The target is a PRC-barrel domain-containing protein, and the binder is a nanobody, numbered sequentially along its chain.

Target: MKRSVKSLIGFTIGATDGEIGTVKEFYFDDKTWTIRYLIVDTGNWLSGRKVLISPEAVITPNWELETFFVNLTMDQVKNSPTTDTEKPVSRQHEIELYKHYTWGSYWGGMGLSGMASSFPISMGEEIEKENEVPVNDTSEYDSNLRSTANVKGYNIKASDGEIGDVVDFIFDDSNWNLVFMVVDTGSWFPGKKVLISPKWVKDINWYTSTVMVNCTVDHVKNSPEYQPDEQISESYEANLQNYYGKAIYTKEES

Starting nanobody: QVQLQESGGGLVQAGGSLRLSCAASRSLDDIVLDNWYRQPPGMQRELVATILKLGFILYADSVKGRFTISRDRARNTVYLQMNSLKPEDTGVYYCNAVEGEFAYYSRIEYWGQGTQVTVSS

In silico complex, binder last:
Amino acid sequence: MKRSVKSLIGFTIGATDGEIGTVKEFYFDDKTWTIRYLIVDTGNWLSGRKVLISPEAVITPNWELETFFVNLTMDQVKNSPTTDTEKPVSRQHEIELYKHYTWGSYWGGMGLSGMASSFPISMGEEIEKENEVPVNDTSEYDSNLRSTANVKGYNIKASDGEIGDVVDFIFDDSNWNLVFMVVDTGSWFPGKKVLISPKWVKDINWYTSTVMVNCTVDHVKNSPEYQPDEQISESYEANLQNYYGKAIYTKEES
Amino acid sequence: QVQLQESGGGLVQAGGSLRLSCAASRSLDDIVLDNWYRQPPGMQRELVATILKLGFILYADSVKGRFTISRDRARNTVYLQMNSLKPEDTGVYYCNAVEGEFAYYSRIEYWGQGTQVTVSS
């Protein structure tokens, strides 16, 4: 099911033996547009410490209780590597985190679940060395992680002008992929919001906070309106895909 | 494969109590959380209570303080003790169990067939 990322802020995180905090924001991988972490504020329990929880730890989202149940213990979370969420997350820090929780890495095309590791699960030191080596994909250990909270407010520029700003994201709860950006066109059509697929993005400048889309201003403004309080239907998605043209999807995959 | 069977439903007067049971066909050790749901007449199924593997429990606000979820691992059974029952508690009650360590790849859910609870005023 497609869901608003904004709507999940404040959800409770329930470990197997107790509550560990509430969802503050999300980190996603800017190469695959996949949510990689829930950023959890531990509140009074750990004096407001922020912790990173992989969606892989989520057993089942409970939408009625506004709670993510995770297959972790409070002790595992308490003893996890400390994360400074005011700084970019390094690949080295991710390696330590994945070692602590025994998660399968998402980088390098390898993971613990299944048998995707190029260094099979065997002795612990081999796993540690492999996890350390793959983080050198950049000299600064850049993990390509971006905060959804920081990308909010990015300006959308079409080929012929500016459209509006990113105000939310839509993700698929089956695979945690970001499938749309929600764009407020308020300066042109007050109250109208539209959805833009990451696949339609030509370029993103992370330093100027700008998203370039392969469309015109009129194209974006006249797209089917998004209703934030409504579930995204299959018919709405099909209409949106038809509106932006068949060529986009046939070039991507058929 | 886990099969779940609810029992203990029935007709009860307002203010009364019932104890629902959800018997599992095999050990609950692989189950990471258990739920009770209910479906009121003509309404959508709604969550009532959740118990996690190591004892974390949540209740819906509408039943908090009146209902108690519990687990007996020796009998492979999850219970819902329902006290101070109200007519609005009427519905079909379902148990649900979630197996697996990672929600993203291999979560398996099991559902019971349901048991009717009717609370008369």

The nanobody's CDR2 lies against the target's Gly14 to Glu19 stretch, with binder residues 54 to 56 making backbone hydrogen bonds to target Thr16. Binder Leu33, Thr50, Leu52, Phe56 and Leu58 surround target Phe69, while binder Val32, Leu33, Val98 and Arg107 meet target Ile59.

All structures and binding effects here are computed, so treat them as plausible guesses rather than measurements. Each step makes swaps in the nanobody's parent sequence, the best design so far.

## Step 1: CDR2 and CDR3

Would F56Y/Y104G/Y105E leave binding unaffected?

Prediction: No, binding drops. In the parent, Phe56 covers the target's Gly14 stretch and Phe69, Tyr104 rests on target Trp176, and Tyr105 has no steady partner. The variant has no reliable pose, and no single swap can be blamed.

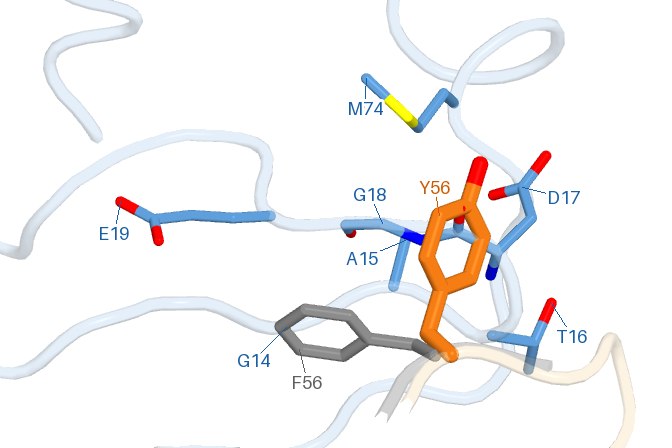
F56Y overlaid on the parent's pose near target Gly14 to Glu19, with the old side chain gray, the new one orange and target residues blue. Dashes in these pictures mark polar contacts in a single prediction; the text follows the consensus of the predictions, so the two can differ.

## Step 2: Position 109

True or false: E109Y binds less tightly than the parent.

Prediction: True. Glu109 in CDR3 makes no lasting contact, yet with tyrosine there the nanobody's placement becomes uncertain. The contacts don't explain why.

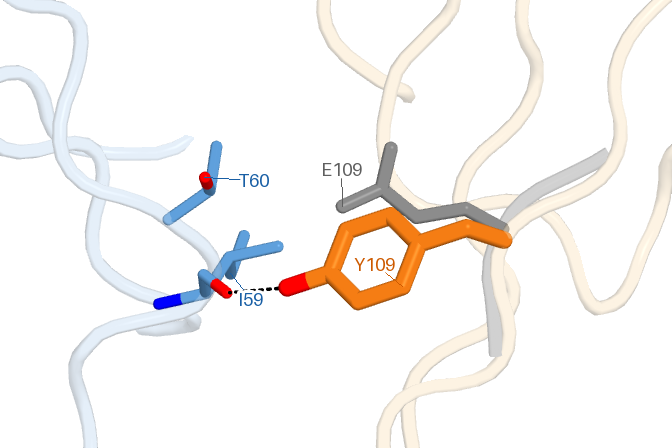
E109Y beside target Ile59 and Thr60.

## Step 3: Position 58

What does L58K do to the interaction?

Prediction: It tightens it greatly, and this variant becomes the parent. Leu58 in CDR2 packed against target Leu65, Thr67 and Phe69, while lysine keeps only Phe69, so contacts alone don't account for the gain. Perhaps this spot suits a greasy stem with a charged tip that can reach water.

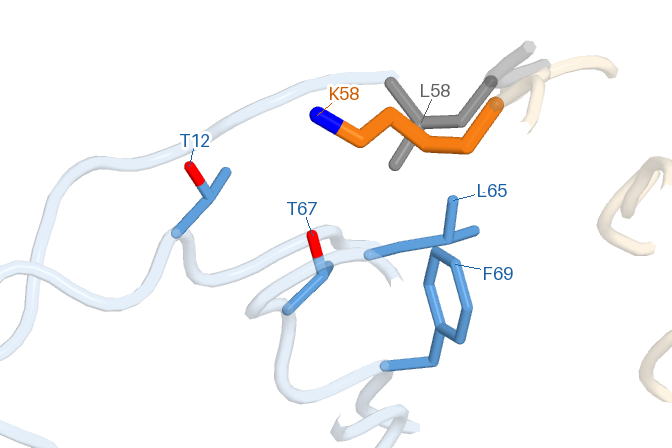
L58K among target Thr12, Leu65, Thr67 and Phe69.

## Step 4: Position 33

Does L33Y leave the target more firmly bound?

Prediction: No, far less firmly. Leu33 in CDR1 bridges target Ile59 and Phe69, and with tyrosine no convincing pose emerges. The rigid ring may be too large for this hydrophobic gap.

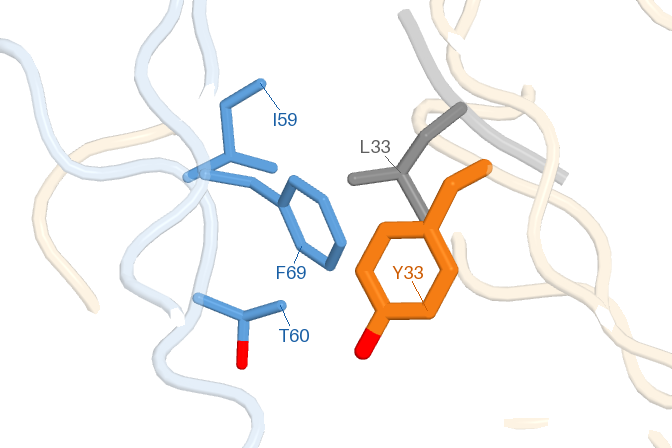
L33Y near target Ile59, Thr60 and Phe69.

## Step 5: Position 105

Is binding unchanged by Y105I?

Prediction: Yes, essentially. Neither side chain at this CDR3 position holds on to the target. A hydrogen bond appears between the binder's Glu101 backbone and target Asn71, but the parent stays.

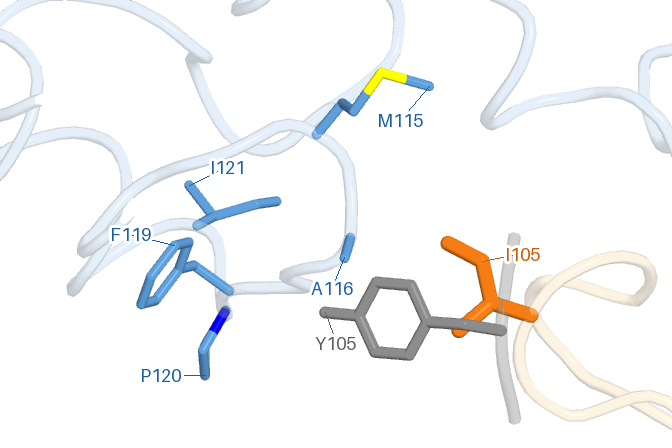
Y105I with target Met115, Phe119 and Ile121.

## Step 6: Position 52

True or false: L52Y weakens binding.

Prediction: True, and by a lot. Leu52 in CDR2 nestles against target Thr16 and Phe69, whereas the tyrosine variant cannot be placed reliably. Extra bulk could push the neighboring backbone hydrogen bonds apart.

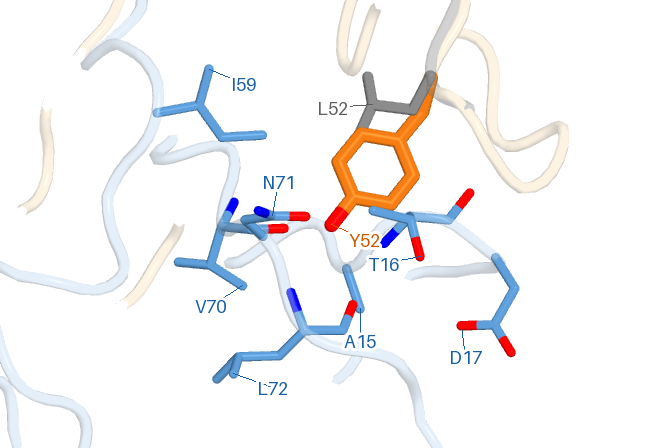
L52Y overlaid on the parent's pose near target Thr16, Ile59 and Val70.

## Step 7: CDR2 and CDR3

How does L54F/F56V/Y105M affect the interaction?

Prediction: It loosens it sharply, leaving no dependable pose. In the parent, Leu54 lies on target Thr16 and Asp17, and Tyr105 has no steady contact. Valine probably cannot cover the broad surface under Phe56, though that swap isn't isolated.

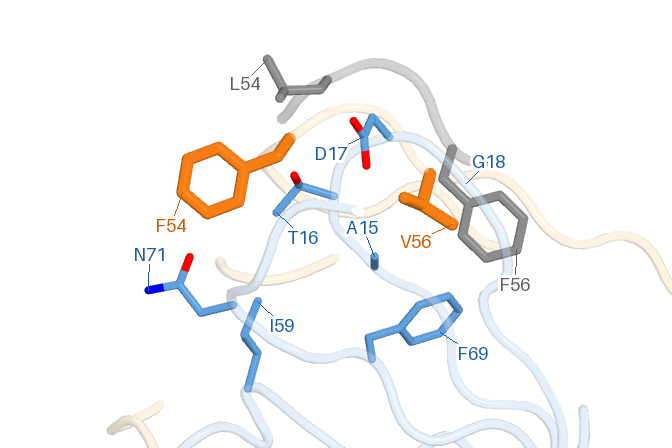
F56V and L54F near target Thr16, Asp17 and Phe69.

## Step 8: Position 52 again

Is the target held more firmly with L52N?

Prediction: No, much less firmly, and the pose is unresolved. Asparagine is close to leucine in size but polar, which suggests that the space by target Thr16 and Phe69 needs hydrophobic character as well as fit.

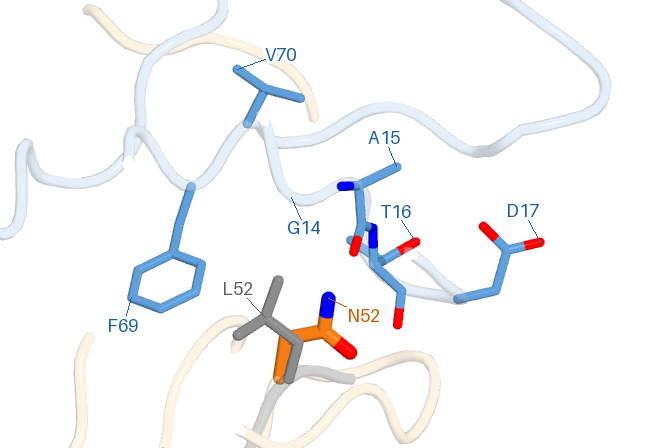
L52N overlaid on the parent's pose near target Thr16 and Phe69.

## Step 9: Along CDR2

Would L52N/L54F/Y59W leave binding as it is?

Prediction: No, it falls steeply, with no trustworthy pose. Both leucines pack on target Thr16 in the parent, while binder Tyr59 only grazes target Leu65. L52N did similar damage alone, so we learn little about its companions.

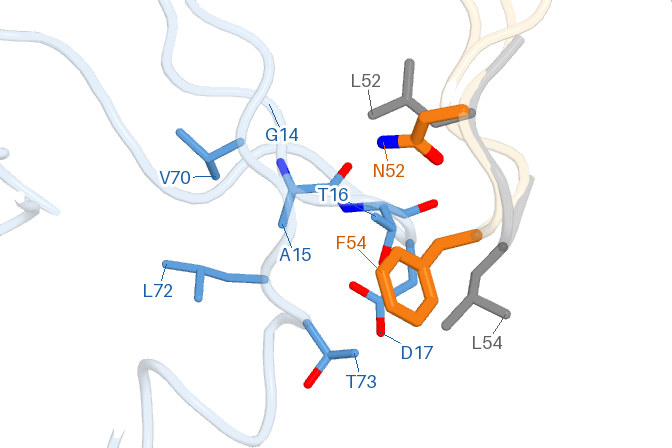
L54F and L52N overlaid on the parent's pose near target Thr16 and Asp17.

## Step 10: Positions 55 and 56

True or false: G55D/F56Y binds less tightly than the parent.

Prediction: False; it binds more tightly and is carried forward. Both positions keep their backbone bonds to target Thr16, and Tyr56 adds target Ala15 to the surface phenylalanine covered. Tyrosine preserves the flat ring, and its hydroxyl may suit the polar surroundings, but the swaps share the credit.

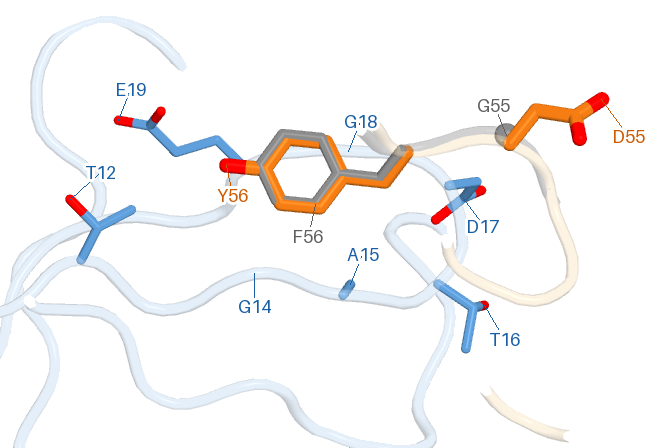
F56Y and G55D beside target Gly14 to Glu19.

## Step 11: Positions 54 and 101

What does L54G/E101L do to the interaction?

Prediction: Nothing notable, so the parent stands. Gly54 gives up packing on target Thr16 and Asp17 but retains the backbone bond. Leu101 brushes target Asn71, where glutamate had no steady contact in this parent, and binder Ala103 gains a backbone bond to target Glu56. Gains and losses may cancel.

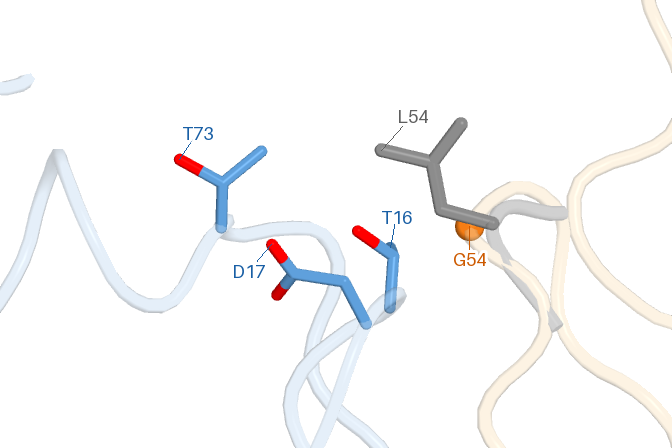
L54G near target Thr16, Asp17 and Thr73.

## Step 12: CDR2 and CDR3

Does L54I/Y56L/Y104R give a firmer hold?

Prediction: No, a far weaker one, with no settled pose. Binder Tyr104 has no steady partner by now, but positions 54 and 56 both bond to target Thr16. As in step 7, losing the ring at 56 is a plausible but unproven cause.

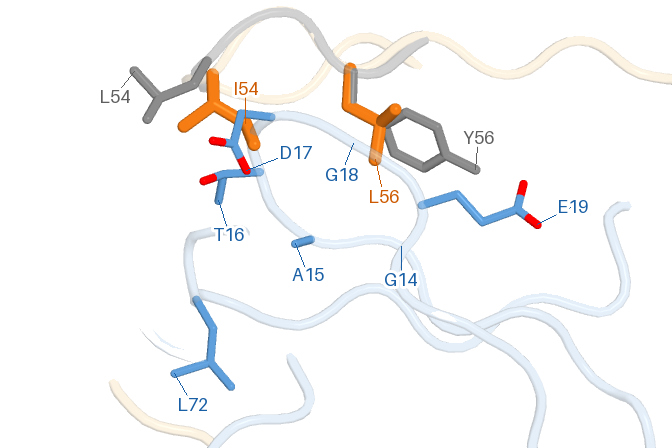
Y56L and L54I overlaid on the parent's pose near target Gly14 to Glu19.

## Step 13: Across the CDRs

Is binding indifferent to V32M/L54F/A103H?

Prediction: No, it drops. Met32 keeps target Ile59 and adds Asn71, and Phe54 preserves leucine's contacts. His103 trades alanine's light touch on target Glu56 and Val58 for packing on Ser118. That might displace CDR3, but the contacts identify no clear culprit.

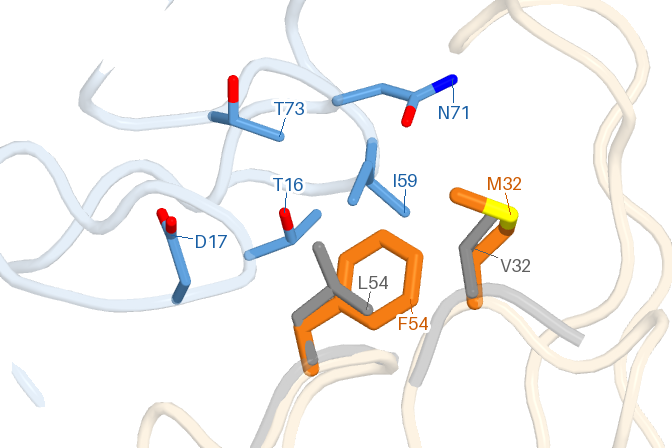
L54F and V32M near target Thr16, Asp17, Ile59 and Asn71.

## Step 14: Positions 52, 103 and 107

True or false: L52V/A103R/R107T loosens the grip.

Prediction: True. Val52 still packs on target Thr16 and Phe69, but Arg103 finds no steady partner. Thr107 merely skims target Ile59 and Thr60, losing arginine's hydrogen bond to the Ile59 backbone. Its shorter reach may contribute to the decline.

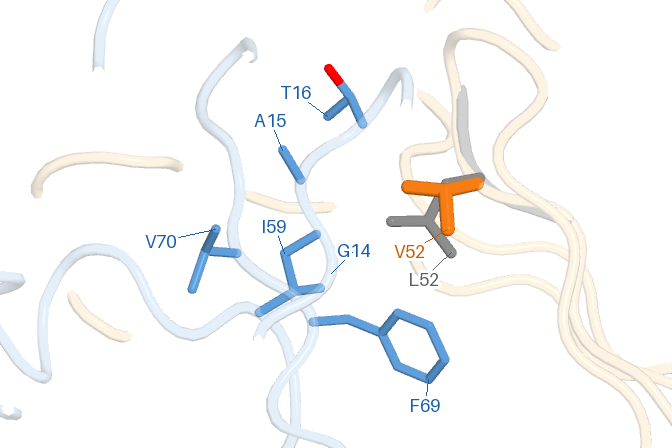
L52V near target Thr16, Ile59 and Phe69.

## Step 15: CDR1 and CDR3

What happens to the interaction with L33Y/Y104F/R107L?

Prediction: It weakens greatly, and no credible pose remains. Tyr104 had no steady contact to lose, but Leu33 and Arg107 both engaged target Ile59, and a leucine side chain cannot replace arginine's hydrogen bond. Judging by step 4, L33Y could suffice to explain this.

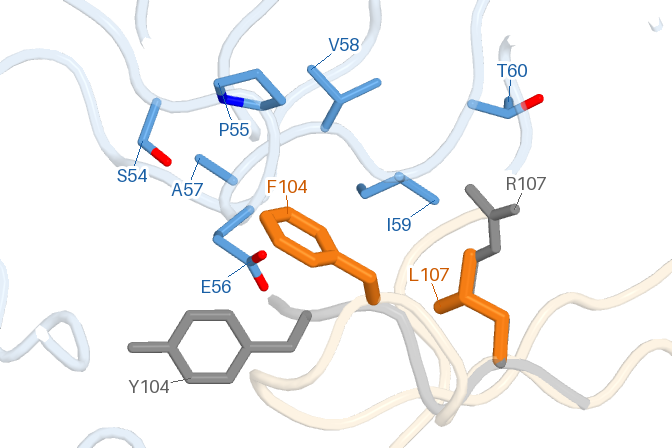
Y104F and R107L overlaid on the parent's pose near target Ser54 to Thr60.

## Step 16: Positions 54 and 104

Does L54G/Y104Q bind the target more firmly?

Prediction: No, about as firmly, and the parent is kept. Gly54 again sheds packing while holding its backbone bond to target Thr16. Unlike the tyrosine it replaces, Gln104 lightly touches target Glu56, Val58 and Ser174 to Trp176. The side chain at 54 looks dispensable.

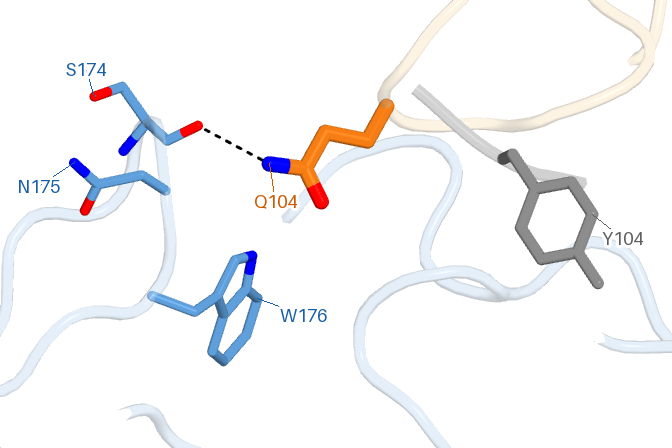
Y104Q near target Ser174 to Trp176, with the parent overlaid on the new pose.

## Step 17: CDR1 and CDR3

Would V32L/E101L/Y104Q leave binding unaffected?

Prediction: No, binding rises, and these swaps are kept. Leu32 extends valine's contact with target Ile59 to Asn71. Leu101 packs on target Val58, Ile59 and Asn71, where glutamate had no steady hold, and position 104 remains unengaged. Better hydrophobic coverage is a likely reason, but E101L and Y104Q each appeared in neutral steps and V32L is never tested alone.

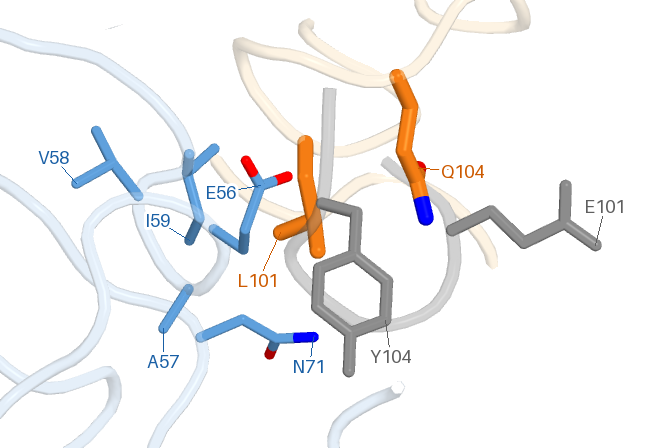
Y104Q and E101L near target Glu56 to Ile59 and Asn71, with the parent overlaid on the new pose.

## The resulting design

The best design overall is V32L/G55D/F56Y/L58K/E101L/Y104Q, predicted to bind far better than the start.

Final nanobody: QVQLQESGGGLVQAGGSLRLSCAASRSLDDILLDNWYRQPPGMQRELVATILKLDYIKYADSVKGRFTISRDRARNTVYLQMNSLKPEDTGVYYCNAVEGLFAQYSRIEYWGQGTQVTVSS

In its confidently modelled interface, Lys58 packs on target Leu65 and Phe69 and hydrogen bonds to Thr67. Binder Phe102 pairs its backbone with target Val58 and Ile59.

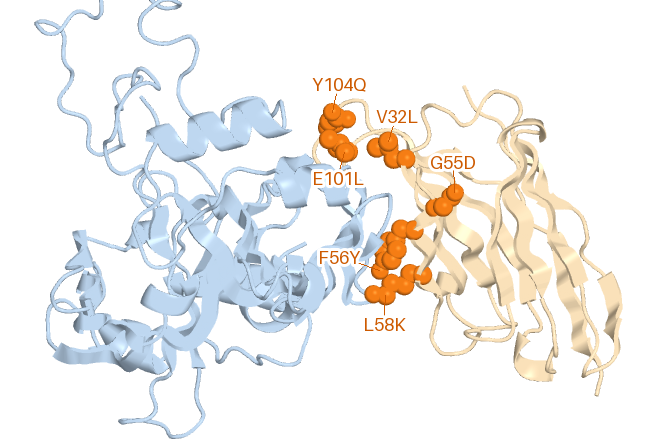
The final complex, with the target pale blue, the binder pale orange and changed side chains as orange spheres.

## What this target wants

The predictions favor a binder that covers target Ile59 and Phe69 with medium-sized aliphatic side chains, especially leucine at 33 and 52, while residues 54 to 56 make backbone bonds to target Thr16. They favor lysine at 58, the clearest single gain, and an aromatic ring at 56, best as tyrosine alongside Asp55. Leucines at 32 and 101 and Arg107's hydrogen bonds complete the patch around target Ile59, though their evidence comes from combined swaps.

The side chains at binder positions 54, 104 and 105 appear more forgiving. The predictions argue against tyrosine at 33, 52 or 109 and asparagine at 52 and, less certainly, against removing the ring at 56 or the arginine at 107.